A loop tryptophan, with histidines nearby, marked the binding site on the target, a bacterial methylated-DNA-[protein]-cysteine S-methyltransferase DNA binding domain-containing protein. All structures and changes in binding came from computation, not experiment.

Target sequence: MNKFTERTIKIILSIPAGKIMTYGQIARLAGNPRAARQVVRILHAISHIHHLPWHRVVNAKGEIAIKDDESRFIQVALLKKEGVEFDGNGRILMEKYLNEPDEIDFREKGS

Starting antibody Fv: VH: QVQLVQSGAEVKKPGASVKVSCKAFGYSLTDYNVHWVRQAPGQGLEWVGWIDFRSGDTNYAQKFQGRVTMTRDTSISTAYMELSRLRSDDTAVYYCARTFFPMNLMVIWGQGTMVTVSS VL: DIQMTQSPSSVSASVGDRVTIACRASESVGQYLNWYQQRPGKAPQLLIYAADLLYSGVPSRFSGSGSGTDFTLTINSLQPEDFATYYCQQSYSLPLTFGGGTKLEIK

Numbering is sequential along each chain. Antibody residues are labelled VH or VL, and unlabelled residues belong to the target.

The first mutant combined VH p.Phe100Met/p.Phe101His with VL p.Ser91Arg. In CDR-H3, VH Phe100 had rested on Ser71 and VH Phe101 on Leu43 and His44, while VL Ser91 had no lasting contact. Computed binding went down sharply, and no reliable pose emerged. Lost nonpolar packing or the bulky new charge could have been responsible.

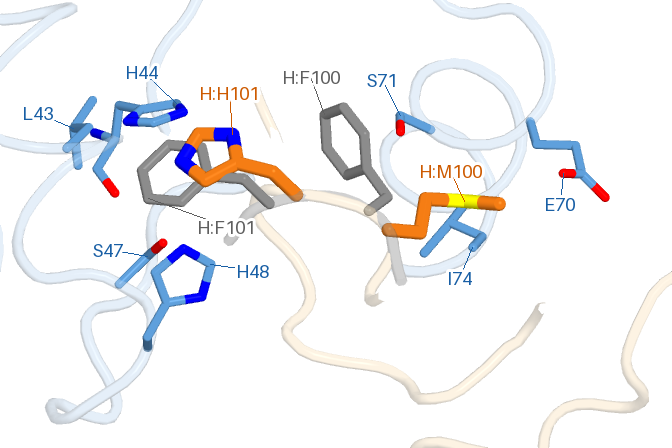
VH p.Phe100Met/p.Phe101His near Leu43, His44 and Ser71, with old side chains gray, new ones orange and target residues blue. The close-ups each come from a single predicted structure, whose polar contacts are dashed; the discussion ignores those that don't recur across predictions.

VH p.Arg98Tyr and VL p.Tyr92Arg replaced, respectively, a salt-bridge partner of Asp68 and a CDR-L3 ring lying against His51. The mutant was predicted to bind worse. The tyrosine made no steady contact, and the arginine hydrogen-bonded to His51 through its backbone. Losing either the charge pair or the ring packing may have mattered.

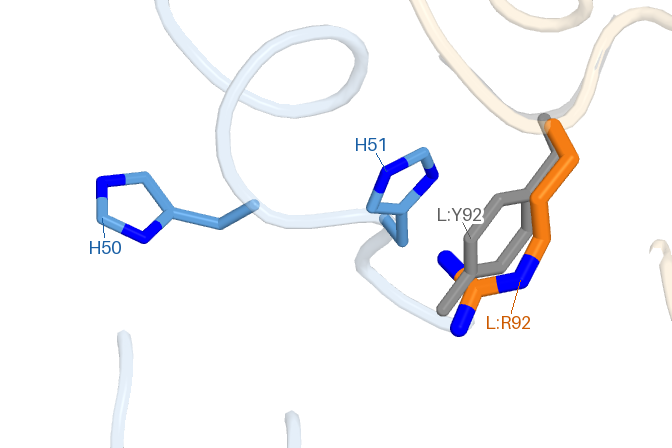
VL p.Tyr92Arg beside His50 and His51.

VL p.Asp52Tyr changed the CDR-L2 aspartate that paired with Lys81. This mutant was expected to be a far weaker binder. It could not be placed confidently on the target, suggesting that the salt bridge helped anchor VL.

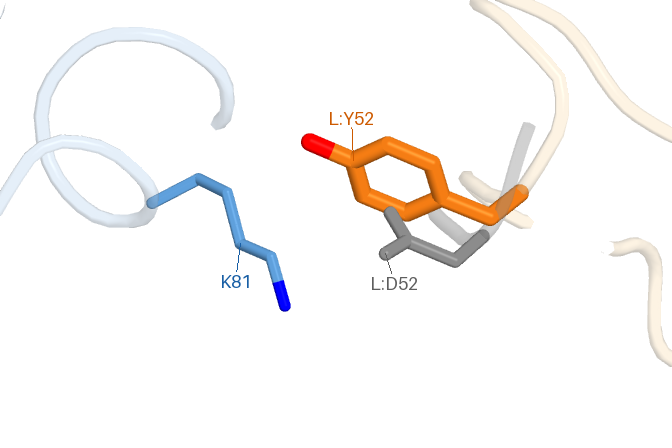
VL p.Asp52Tyr beside Lys81.

VL p.Ser93Ala altered a CDR-L3 serine with no stable target contact. Computed binding was essentially unchanged, and the mutation was not kept. Alanine also stayed clear of the target, so the hydroxyl appeared dispensable.

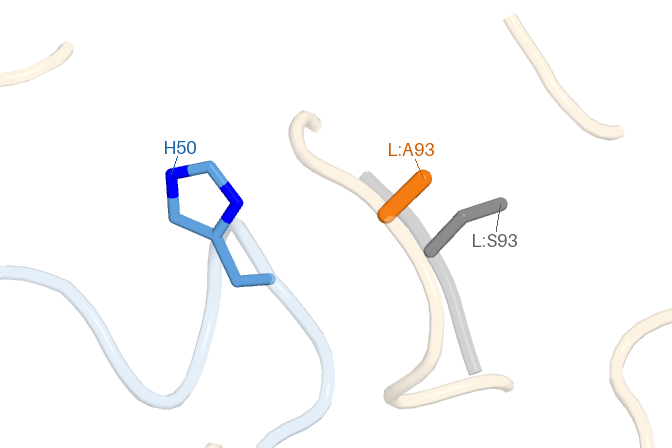
VL p.Ser93Ala near His50.

VH p.Phe100Leu/p.Pro102Ala and VL p.Gln31Glu changed residues that met Ser71, Trp54 and Lys81, respectively. The mutant was predicted to bind about as well as the parent sequence, which was retained. Leucine touched Glu70, Ser71 and Ile74, alanine stayed on Trp54, and glutamate turned a hydrogen bond with Lys81 into a salt bridge. Gains and losses may have cancelled.

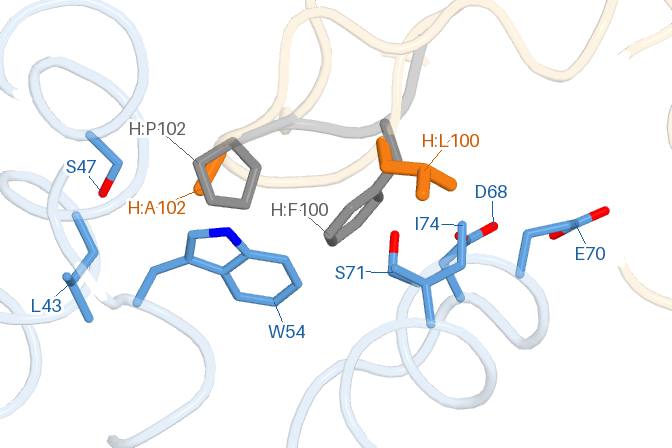
VH p.Phe100Leu/p.Pro102Ala among Trp54, Glu70, Ser71 and Ile74.

VL p.Ser93Leu returned to the noncontacting CDR-L3 serine. Computed binding went down. Leucine only grazed His51; since alanine had been tolerated, its greater bulk was a plausible cause.

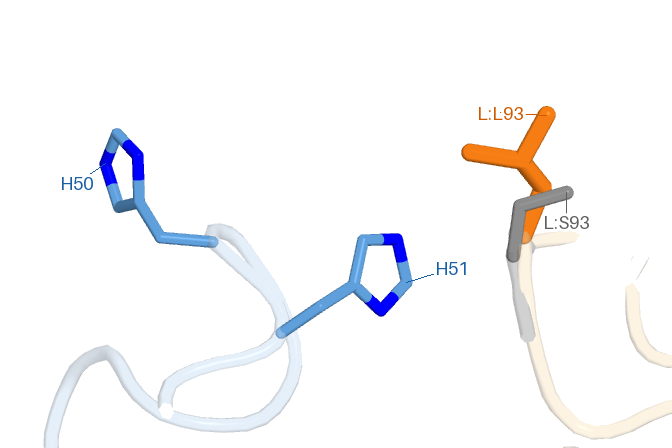
VL p.Ser93Leu near His50 and His51.

VH p.Trp50Leu replaced a CDR-H2 tryptophan that brushed His48. The mutant was predicted to bind more tightly and became the parent sequence. Leucine touched His48 just as lightly, but VH Phe101 gained packing against Ile66, and VL Tyr55 against Glu70. The smaller side chain may have let the surrounding loops settle closer.

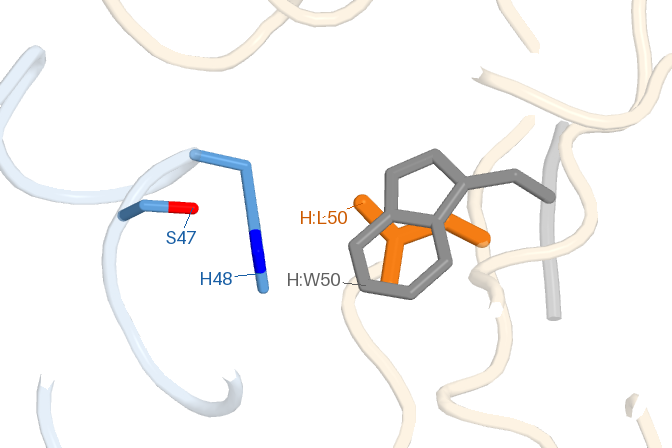
VH p.Trp50Leu near Ser47 and His48.

Next came VH p.Phe100Asn/p.Asn104Leu with VL p.Gln31Trp. In the parent sequence, VH Phe100 lay against Glu70 and Ile74, VH Asn104 hydrogen-bonded to the His48 backbone, and VL Gln31 to Lys81. A weaker binder was expected. Asparagine kept only Ile74, leucine rested on His48, and tryptophan met His55 and Leu78. The new packing apparently did not repay the lost ring and hydrogen bonds.

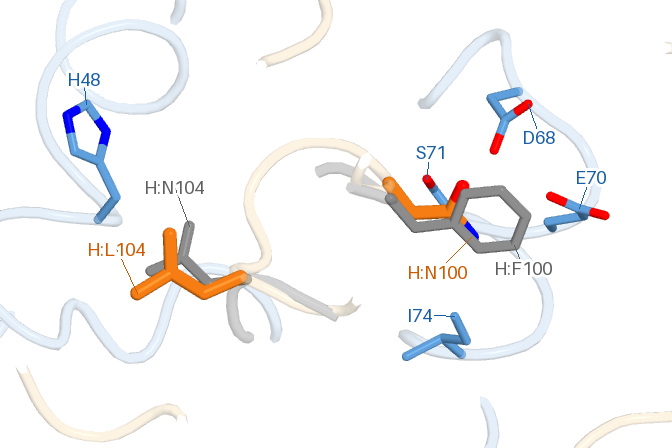
VH p.Phe100Asn/p.Asn104Leu with His48, Glu70 and Ile74.

VL p.Tyr55Lys/p.Tyr92Gln/p.Leu94His replaced tyrosines that packed against and hydrogen-bonded to Glu70 and His51, respectively, and a leucine touching His48. The mutant was predicted to bind more weakly. Lysine and histidine made no lasting contact, and glutamine kept only its backbone bond to His51. An opposite charge was evidently not enough to engage Glu70.

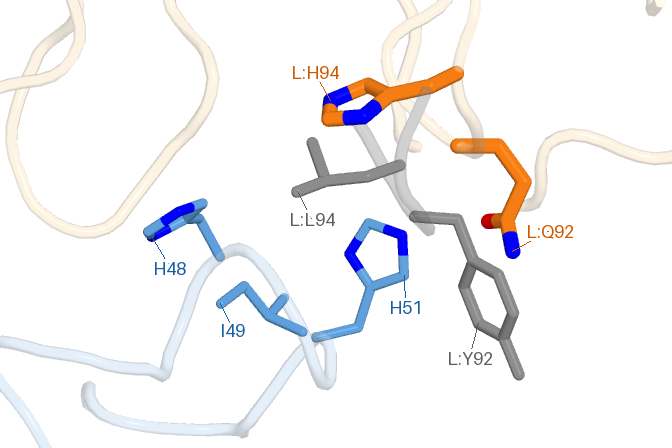
VL p.Tyr92Gln/p.Leu94His near His48, Ile49 and His51.

VL p.Tyr92Gln was then made alone, removing the ring that lay on His51. Computed binding went down. Glutamine scarcely reached the histidine, which suggested that a flexible amide could not substitute for an aromatic face against the imidazole.

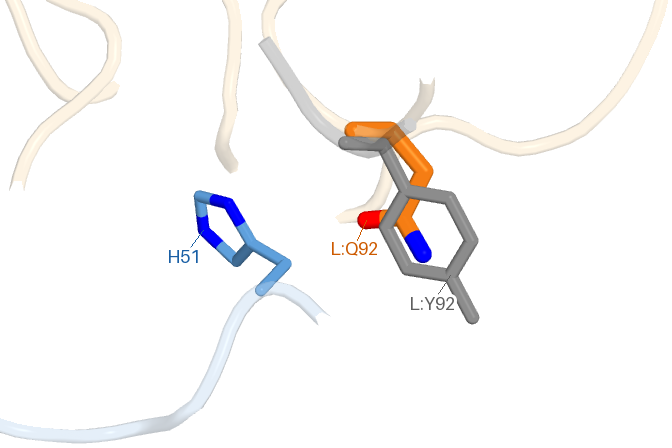
VL p.Tyr92Gln beside His51.

VH p.Thr99Ala/p.Phe101Ala shortened a noncontacting threonine and a phenylalanine that touched Leu43, His44, Trp54 and Ile66. This mutant was expected to be a stronger binder and was carried forward. VH Ala99 made no steady contact and VH Ala101 only skimmed His44 and His48, but VH Phe100 now reached Ile66, and VH Pro102 formed a main-chain hydrogen bond with the His48 backbone. Together, the truncations may have let CDR-H3 reseat.

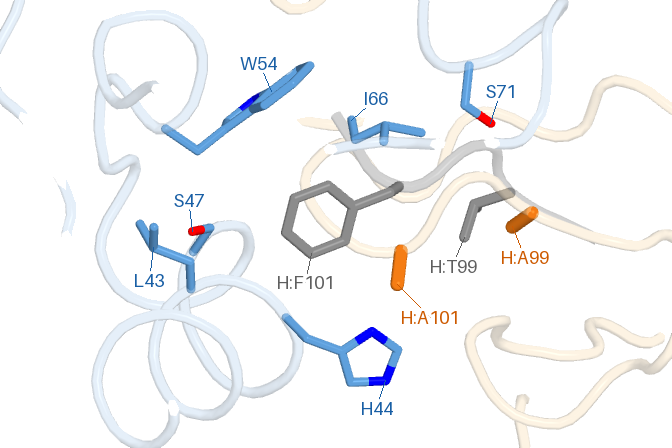
VH p.Thr99Ala/p.Phe101Ala with Leu43, His44, Trp54 and Ile66.

VH p.Phe100Val replaced the ring now lodged against Trp54, Ile66 and Ser71. The mutant was predicted to bind worse. Valine retained only Ser71, the pose shifted, and the main-chain bond to His48 disappeared. Valine was probably too short to reach the hydrophobic patch.

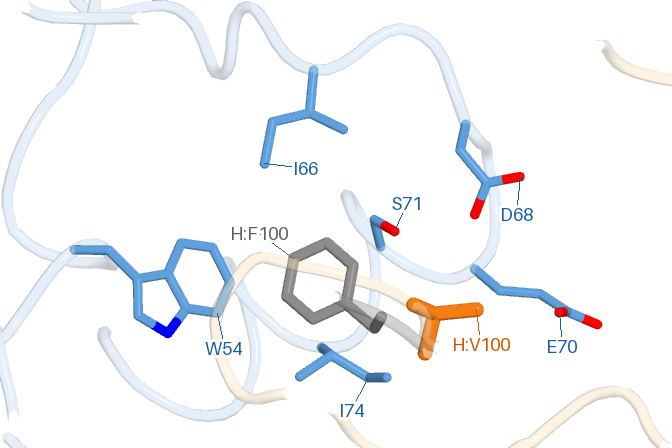
VH p.Phe100Val among Trp54, Ile66 and Ser71.

VH p.Pro102Phe changed the proline that touched Trp54 and bonded to the His48 backbone. Computed binding fell. Phenylalanine packed against Leu43, His44 and Trp54 but lacked that bond, so the loop shape set by proline may have counted for more than added surface.

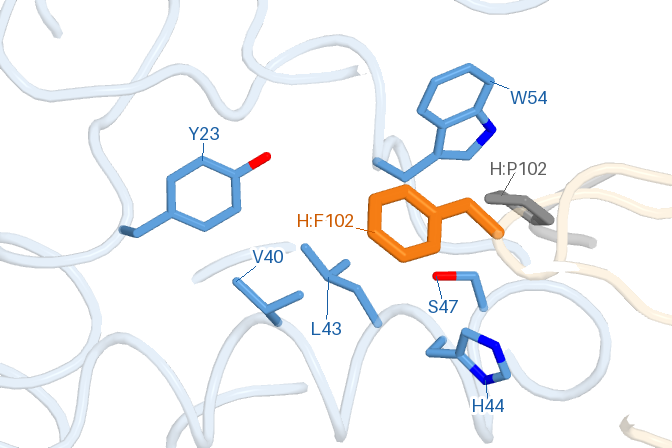
VH p.Pro102Phe near Leu43, His44 and Trp54.

VL p.Ser91Tyr enlarged a CDR-L3 serine that had no steady partner on the target. Computed binding stayed about level, and the parent sequence stood. Tyrosine found no partner either, which probably explained the lack of effect.

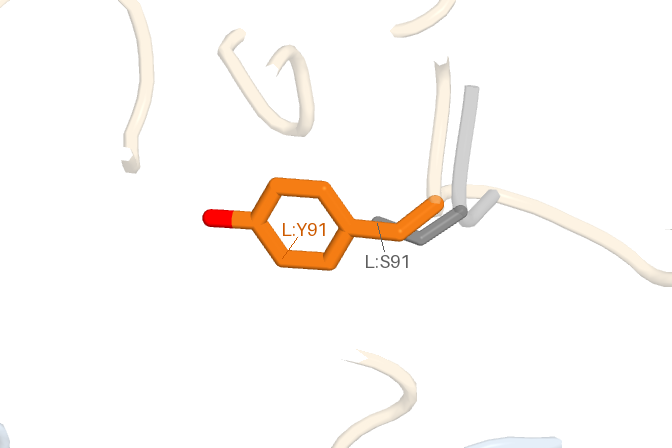
VL p.Ser91Tyr, with no target residue near enough to draw.

VH p.Tyr32Phe/p.Asn33Tyr/p.Met103Glu spanned CDR-H1 and CDR-H3. The original tyrosine had grazed His44, Asp68 and Ser71, the asparagine had brushed His48, and the methionine had packed against Trp54 and Ile74. The mutant was predicted to bind better and became the parent sequence. VH Phe32 rested on Asp68, while VH Tyr33 lay against His48 and hydrogen-bonded to it and to the backbones of His44 and Ala45. VH Glu103 kept the Trp54 packing and added a hydrogen bond there, and VH Asp52 gained one to His44. This polar network plausibly outweighed the loss of the VH Pro102 bond to His48, although no single mutation could be credited.

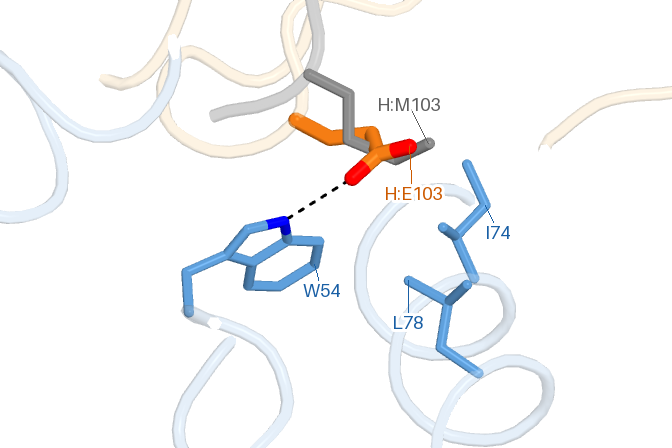
VH p.Met103Glu with Trp54, Ile74 and Leu78.

VH p.Phe100Met/p.Asn104Trp replaced the ring on Trp54, Ile66 and Ser71 and the asparagine against His48. A much weaker binder was expected. Both new residues kept those partners, but VH contacts with Asp68, Ala45 and His44 were lost elsewhere. The large indole may have displaced neighbouring loops, though the methionine could also have contributed.

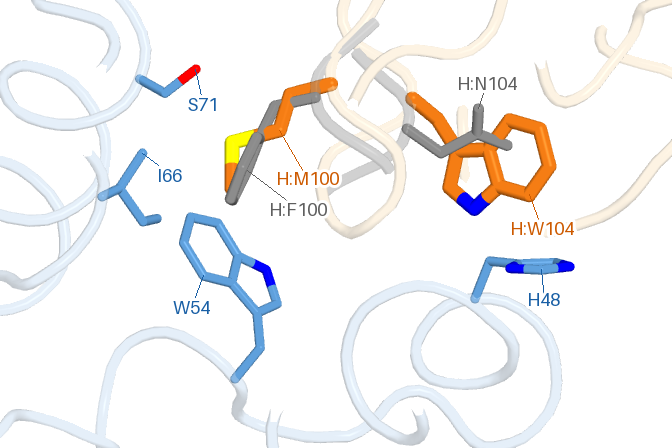
VH p.Phe100Met/p.Asn104Trp with His48, Trp54, Ile66 and Ser71.

VH p.Phe100Ile exchanged the same ring on Trp54, Ile66 and Ser71 for a branched side chain. Computed binding went down steeply. Isoleucine touched Glu70 and Ser71 but, like valine, missed Trp54 and Ile66, and adjacent CDR-H3 residues lost Leu43 and His44. Hydrophobicity without the right shape seemed insufficient.

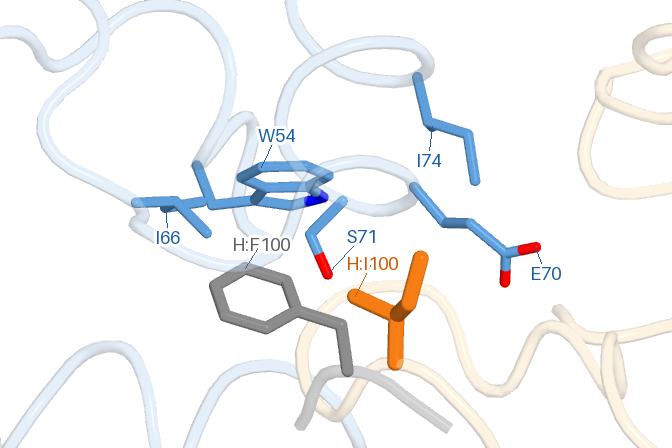
VH p.Phe100Ile among Trp54, Ile66, Glu70 and Ser71.

VH p.Pro102Gly with VL p.Tyr92Thr removed a proline packed against Leu43, His44 and Trp54 and the tyrosine on His51. The mutant was predicted to bind far more weakly. Glycine offered only a backbone hydrogen bond to Trp54, and threonine hardly met His51. Lost packing and a more flexible CDR-H3 were likely causes.

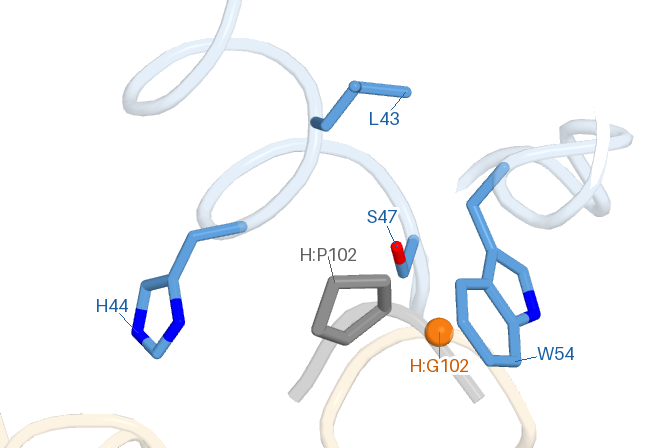
VH p.Pro102Gly near Leu43, His44 and Trp54.

The best design overall carried VH p.Tyr32Phe/p.Asn33Tyr/p.Trp50Leu/p.Thr99Ala/p.Phe101Ala/p.Met103Glu with an unchanged VL. It had a confidently modelled interface and was predicted to bind far better than the starting antibody.

Final sequence: VH: QVQLVQSGAEVKKPGASVKVSCKAFGYSLTDFYVHWVRQAPGQGLEWVGLIDFRSGDTNYAQKFQGRVTMTRDTSISTAYMELSRLRSDDTAVYYCARAFAPENLMVIWGQGTMVTVSS VL: DIQMTQSPSSVSASVGDRVTIACRASESVGQYLNWYQQRPGKAPQLLIYAADLLYSGVPSRFSGSGSGTDFTLTINSLQPEDFATYYCQQSYSLPLTFGGGTKLEIK

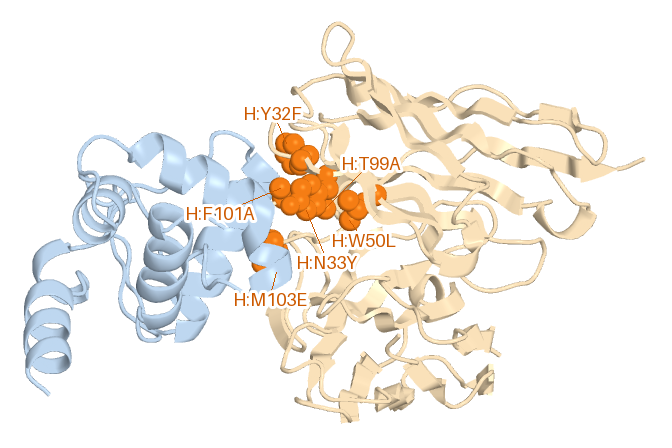
The final complex, with the target pale blue, the antibody pale orange and side chains that differ from the start as orange spheres.

For this target, the predictions favored a CDR-H3 with phenylalanine at VH 100 against Trp54 and Ile66, and proline at VH 102 against Leu43, His44 and Trp54. The histidines were suited by tyrosines, at VH 33 for His48 and VL 92 for His51. Complementary charges completed the interface, with VH Arg98 at Asp68 and Glu70, and VL Asp52 at Lys81. Leucine was preferred to tryptophan at VH 50, whereas the alanines at VH 99 and 101 were supported only as a pair, and VH Phe32, VH Tyr33 and VH Glu103 only as a group. The predictions argued against β-branched residues at VH 100, phenylalanine at VH 102, leucine at VL 93, and giving up the ring at VL 92 or the acid at VL 52.